# Shaping a minibinder against a peroxiredoxin

The target is a thioredoxin-dependent peroxiredoxin from the Terrabacteria group, or possibly one domain of it.

Target sequence: MASTPDLGVPAPDFTLPGIVLSGTEVERRDFTLSAHRGKPIVLAFYPGDDTPVCTKQMCAYNNELEKFADIGAEVWGISPQDLDSHEKFAQRHGLQQPLLADPAKTVIQQYGVGLKALGLKRSVFLVDAEGVLRWKHVATLGLKFQSVDTLTAQIAALA

Starting binder sequence: DEDEDEDEEEDEYEDEEDREDKRMFFRRVRYYKKKYANDEKKLKKQLFYELNYYMGLPSEKELNDGYDYLVKQ

All structures and binding outcomes here are computed predictions, and none has been measured.

## The target's Leu118 and Leu141 loops

In the starting binder, Asp21 in helix 1 rests on target Leu141, and Met55 in helix 2 touches target Leu118 and Leu141. What do Asp21Tyr and Met55Val do together?

Result: Predicted binding is about unchanged, so the start remains the working design. Tyr21 lies against target Gly142 and Leu143, while the shorter Val55 keeps only Leu118. Binder Glu9 loses its salt bridge to target Lys121. Gains and losses may cancel.

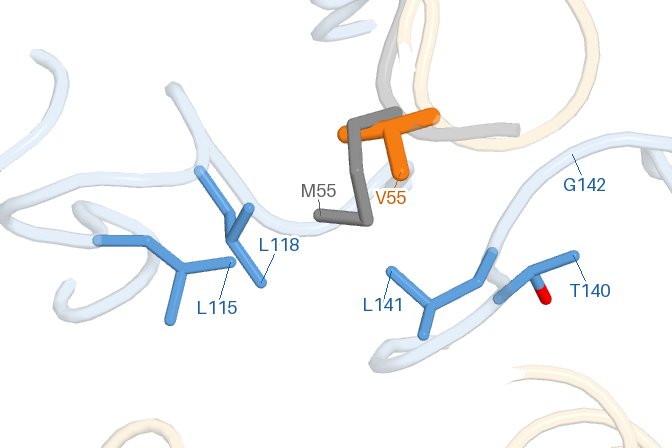
Met55Val near target Leu118 and Leu141, with the old side chain in gray, the new one in orange and target residues in blue. In every panel, a dashed line is a polar contact in that particular model; a bond that most other predictions lack is treated as absent in the text.

In binder helix 3, Asp65 grazes target Ala117, and Tyr69 covers Ala117 and Leu118. How does a variant with Asp65Lys and Tyr69Trp compare?

Result: It is a better predicted binder and becomes the working design, despite losing the Glu9 salt bridge. Lys65 packs against target Ala117 and hydrogen-bonds to the backbone of Lys116, and Trp69 keeps the tyrosine's partners. Lysine's reach or the broader ring may suit this loop, but neither is tested alone.

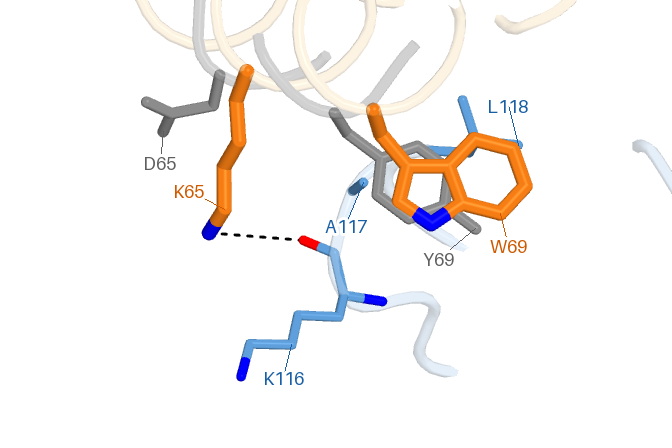
Tyr69Trp and Asp65Lys beside target Lys116, Ala117 and Leu118.

Binder Tyr53 now sits on target Pro52 and Val53, and binder Met55 still touches target Leu118 and Leu141. What follows from Tyr53Leu with Met55Ala?

Result: The pair is predicted to stabilize the complex and is carried forward. Leu53 meets target Pro52 and Leu143, while Ala55 only brushes the surface. Binder Tyr13, Glu14 and Asp15 gain contacts with target Val138, the Thr140 backbone and His137, respectively, though binder Glu17 loses its salt bridge to target Lys144. Smaller side chains on helix 2 may let the binder settle differently.

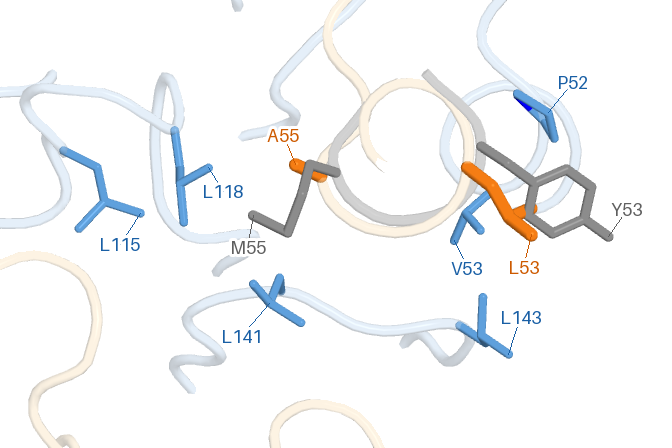
Tyr53Leu and Met55Ala among target Pro52, Val53, Leu118, Leu141 and Leu143.

## Around the target's Pro52 and His137

Binder Lys22 leans on target Leu141, binder Asn38 has no lasting contact, and binder Asn52 skims target Thr51 and Pro52. What is the effect of Lys22Arg, Asn38Gly and Asn52Glu?

Result: The variant scores level with the working design and is set aside. Arg22 shifts to target Thr140, Gly38 stays uninvolved, and Glu52 packs against target Thr51 and Pro52. Binder Asp3 and Tyr13 let go of target Lys116 and Val138, perhaps offsetting the added packing.

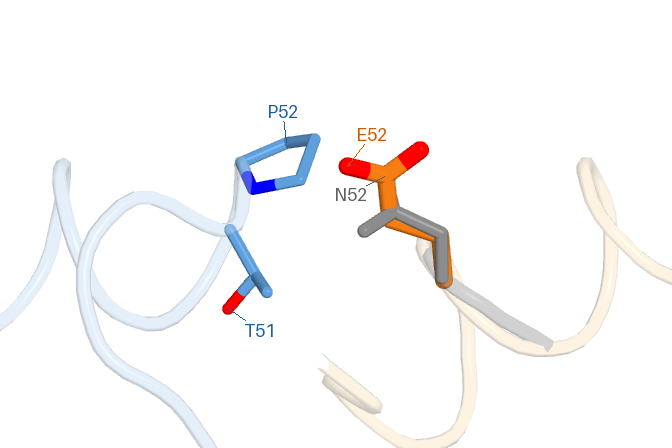
Asn52Glu next to target Thr51 and Pro52.

Binder Asp15 and Asp18 both hydrogen-bond to target His137, and Asp18 also touches Ala139. Binder Asp21 now lies on target Gly142 and Leu143, bonds to the Leu143 backbone and forms a salt bridge with Lys144. How do Asp15Glu, Asp18Ser and Asp21Ser fare?

Result: They are predicted to weaken binding greatly and are dropped. No reliable bound arrangement emerges, so new contacts cannot be read. Serine is shorter than aspartate and uncharged, and probably cannot maintain this polar network.

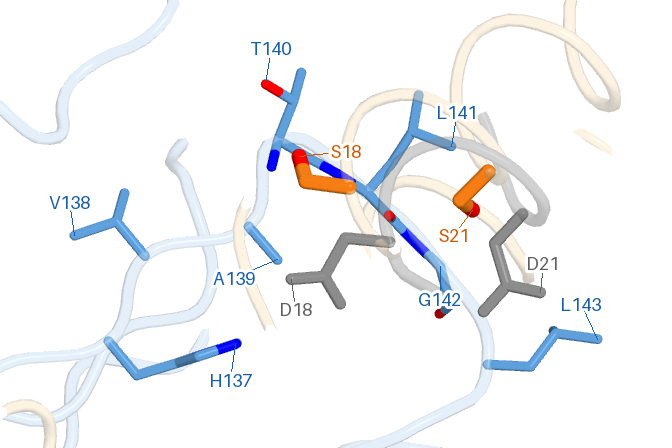
Asp21Ser and Asp18Ser along target His137 to Leu143, with the variant laid onto the earlier design's pose.

Binder Glu14 hydrogen-bonds to target Thr140, binder Asp18 engages target His137 and Ala139, and binder Leu53 contacts target Pro52 and Leu143. What happens with Glu14Gly, Asp18Tyr and Leu53Glu?

Result: This variant scores far below the working design, which stays, and its placement is uncertain. Glycine has no side chain to offer Thr140, tyrosine is much bulkier than aspartate, and glutamate brings charge to a nonpolar patch. Any of these could be responsible.

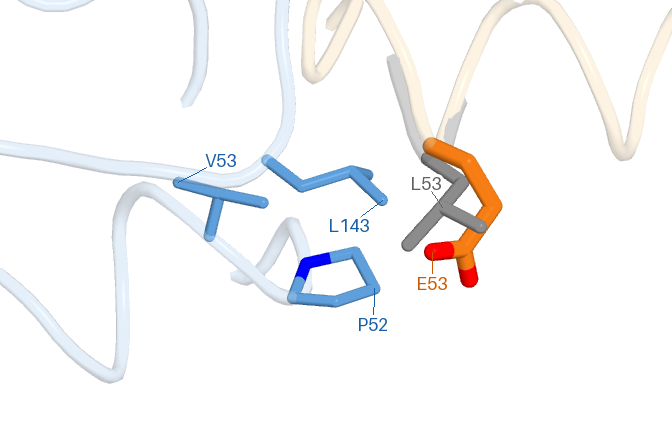
Leu53Glu by target Pro52, Val53 and Leu143, with the variant overlaid on the earlier design's pose.

Binder Asp11 pairs with target Lys121 and touches Val138. Binder Phe25 rests on target Leu141, and binder Tyr54 spans target Leu141 to Leu143, with a backbone hydrogen bond to Gly142. Where do Asp11Ser, Phe25Leu and Tyr54Leu leave the design?

Result: The variant is a much poorer predicted binder, with no dependable docking, and is discarded. Leucine preserves hydrophobicity, but may not cover the Leu141 loop as the two flat rings do. Ser11 could also contribute.

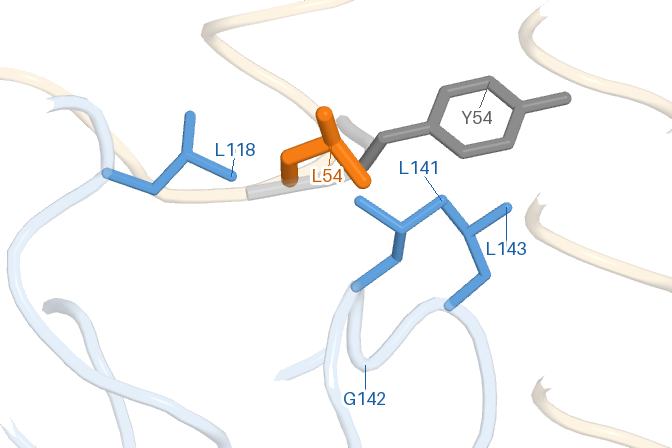
Tyr54Leu near target Leu118, Leu141, Gly142 and Leu143.

Binder Asp18 and Asp21 hold their polar links to target His137, Leu143 and Lys144, and binder Leu53 sits against target Pro52 and Leu143. What comes of Asp18Val, Asp21Leu and Leu53Phe?

Result: The set is predicted to destabilize the complex severely and is not kept. The model cannot place the binder with confidence. Valine and leucine side chains form neither hydrogen bonds nor salt bridges, a likely cause. Phe53 is harder to blame, since earlier designs accommodate tyrosine there. Asp18 is replaced in three variants that all fare badly, though never alone.

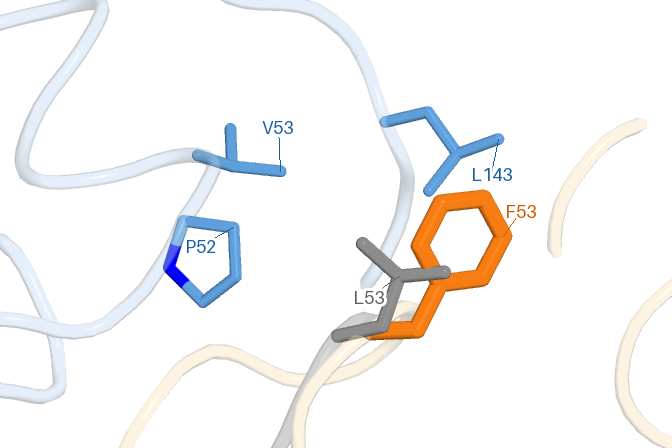
Leu53Phe beside target Pro52, Val53 and Leu143, with the variant superimposed on the earlier design's pose.

## The binder's loops and acidic tail

Binder Leu57, in the loop after helix 2, touches target Leu118, while binder Glu62 has no regular partner. How do Leu57Tyr and Glu62Asp perform?

Result: They underperform badly in silico, yielding no trustworthy pose, and the working design stands. Tyrosine may be too large for the space beside Leu118, although an effect of Asp62 on helix 3 cannot be excluded.

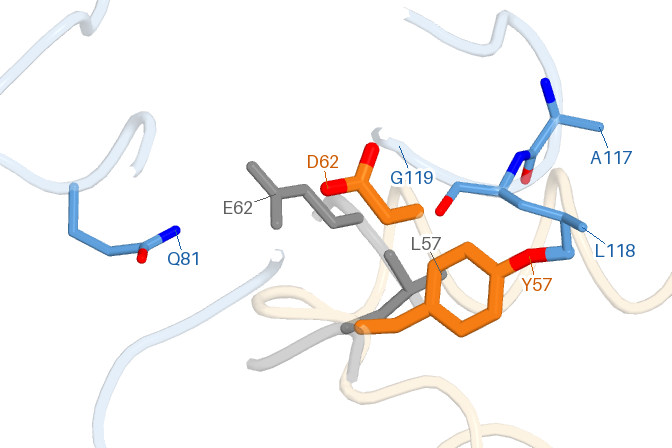
Leu57Tyr and Glu62Asp, shown with target Gln81, Ala117, Leu118 and Gly119.

In the binder's N-terminal tail, Asp3 forms a salt bridge with target Lys116 and Glu9 grazes target Thr140. Binder Glu17 lies against target Lys144. What changes with Asp3Asn, Glu9Asn and Glu17Leu?

Result: Predicted binding hardly moves, and the replacements are left behind. Neither asparagine holds a contact, Leu17 still meets Lys144, and binder Asp7 loses some of its links to target Leu115 through Ala117. These three charges appear dispensable.

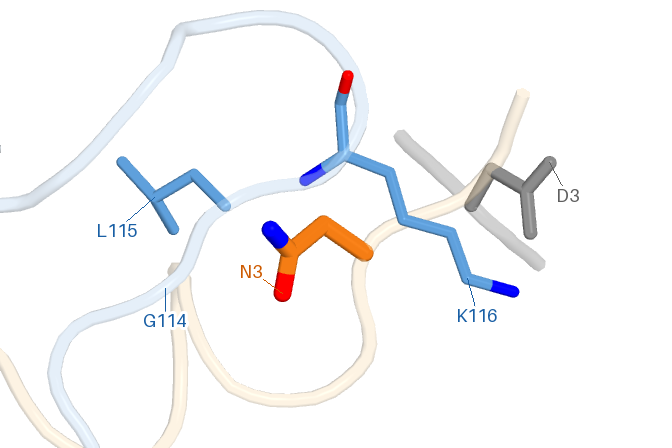
Asp3Asn near target Gly114, Leu115 and Lys116.

Binder Asp7 nestles against target Leu115, Ala117 and Leu118 and hydrogen-bonds to the backbone from Lys116 to Leu118. Binder Gly56 makes a backbone hydrogen bond with target Gly48. What do Asp7Tyr and Gly56Phe bring?

Result: Predicted binding weakens sharply, no convincing complex forms, and both are dropped. Glycine permits close backbone approach and unusual turns, either of which phenylalanine could obstruct. Tyr7 may also disrupt the tail, though the previous variant tolerates losing some Asp7 contacts.

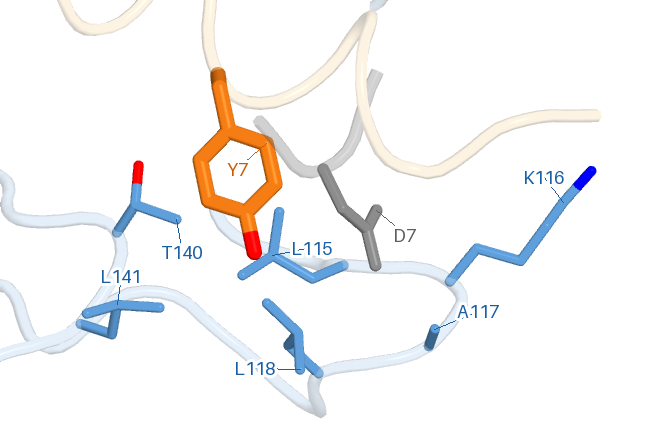
Asp7Tyr by target Leu115 to Leu118, Thr140 and Leu141, with the variant laid onto the earlier design's pose.

Binder Asp11 contacts target Lys121 and Val138, binder Asp15 bonds to target His137, and binder Asn52 only just reaches target Thr51 and Pro52. How do Asp11Asn, Asp15Thr and Asn52Trp compare?

Result: This variant outperforms the working design in silico and replaces it. Asn11 and binder Tyr13 now hydrogen-bond to the backbone of target Val138, Thr15 lightly touches target His137 and Gln146, and Trp52 packs against target Thr51 and Pro52. The Asp11 and Asp3 salt bridges go, as do some Asp7 contacts.

Unlike aspartate, asparagine can donate a hydrogen bond, which may help fasten the tail along the target's strand. Tryptophan may add useful nonpolar coverage, though Glu52 reaches the same partners in a variant with no net gain. The three contributions cannot be separated.

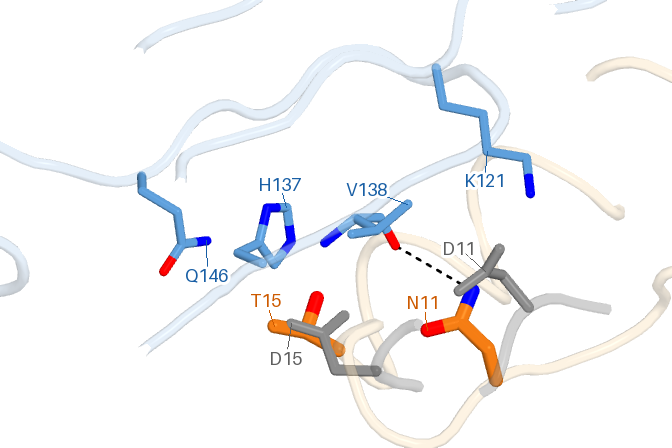
Asp11Asn and Asp15Thr with target Lys121, His137, Val138 and Gln146.

## The margins of the interface

Binder Glu6 brushes target Leu118, and binder Arg28 makes no consistent contact. Do Glu6Leu and Arg28Lys make a difference?

Result: The variant is a comparable predicted binder and is not adopted. Neither new side chain engages the target steadily, so leucine's hydrophobic surface seems to go unused.

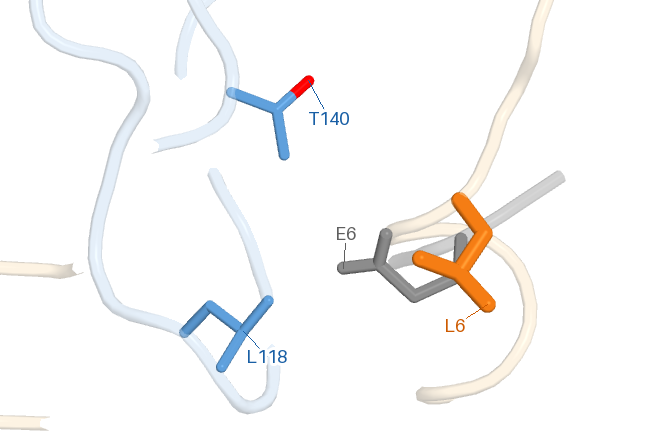
Glu6Leu near target Leu118 and Thr140.

Binder Lys22 lies on target Leu141, and binder Asn38 has no target partner. What do Lys22Arg and Asn38Gly do with Trp52 in place?

Result: They score about even with the working design, which is retained. Arg22 touches both Thr140 and Leu141 of the target, and Gly38 has no steady contact. Either long, basic side chain seems adequate at position 22.

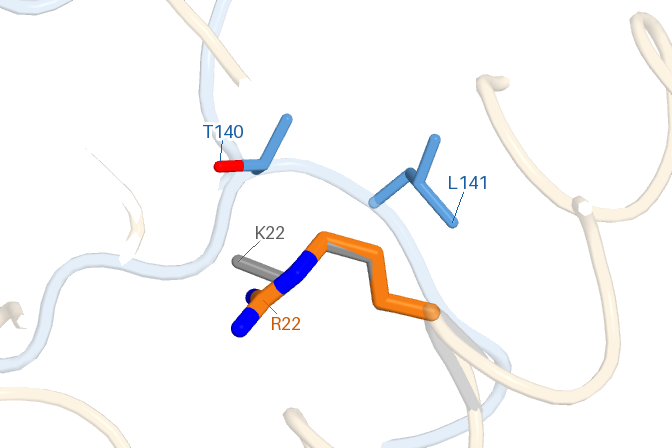
Lys22Arg beside target Thr140 and Leu141.

With binder Glu6 just reaching target Leu118 and binder Asn38 unengaged, how does Glu6Leu combine with Asn38Gly?

Result: The pair is neutral in silico and is set aside. Neither position holds the target. Binder Lys65 regains its hydrogen bond to the backbone of target Lys116, a change these contacts do not explain.

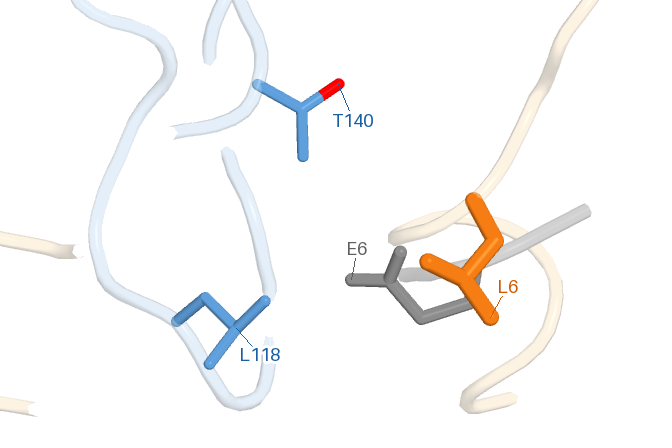
Glu6Leu, shown with target Leu118 and Thr140.

Binder Ala37, in a loop, has no stable target contact, and binder Glu6 skims target Leu118. What about Glu6Leu with Ala37Pro?

Result: Predicted stability stays much the same, and the working design is unchanged. Leu6 here packs against target Thr140, while Pro37 stays uninvolved. Position 6 seems to matter little, whether or not it makes contact.

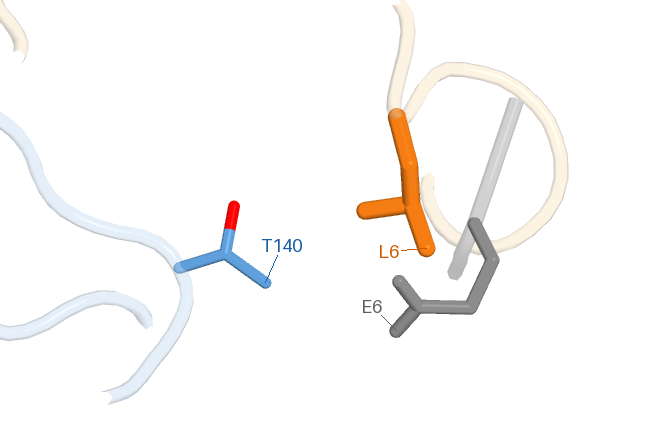
Glu6Leu near target Thr140, with the old binder laid onto the new pose.

## What this target wants from a binder

The best design carries Asp11Asn, Asp15Thr, Asn52Trp, Tyr53Leu, Met55Ala, Asp65Lys and Tyr69Trp. It is a far better predicted binder than the start, and its interface is modelled with confidence.

Final binder sequence: DEDEDEDEEENEYETEEDREDKRMFFRRVRYYKKKYANDEKKLKKQLFYELWLYAGLPSEKELNKGYDWLVKQ

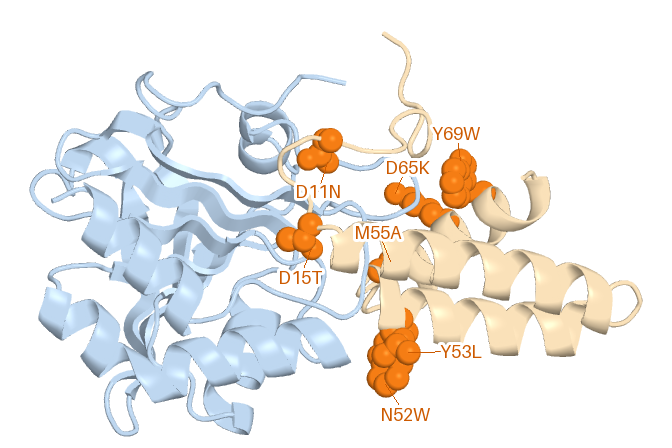
The whole final complex, with the target in pale blue, the binder in pale orange and side chains that differ from the start as orange spheres.

The predictions favor nonpolar coverage of three target patches. Binder Phe25 and Tyr54 set aromatic rings against the Leu141 loop, binder Leu57 and Trp69 cover Leu118, and binder Trp52 and Leu53 meet Pro52. Nearby, they favor a small residue at binder position 55, glycine at 56 for its approach to target Gly48, and lysine at 65.

The favored polar contacts come from binder Asp18 to target His137, binder Asp21 to target Lys144 and the Leu143 backbone, and binder Asn11 and Tyr13 to the target Val138 backbone. Binder positions 3, 6, 9, 17, 28, 37 and 38 tolerate the replacements tried, as does 22 with arginine.

Because replacements come in groups, the warnings apply to combinations. The predictions disfavor those that remove Asp18, especially along with Asp21, shrink the rings at 25 and 54, put a charge at 53, or add bulky rings at 7 and 56 or at 57.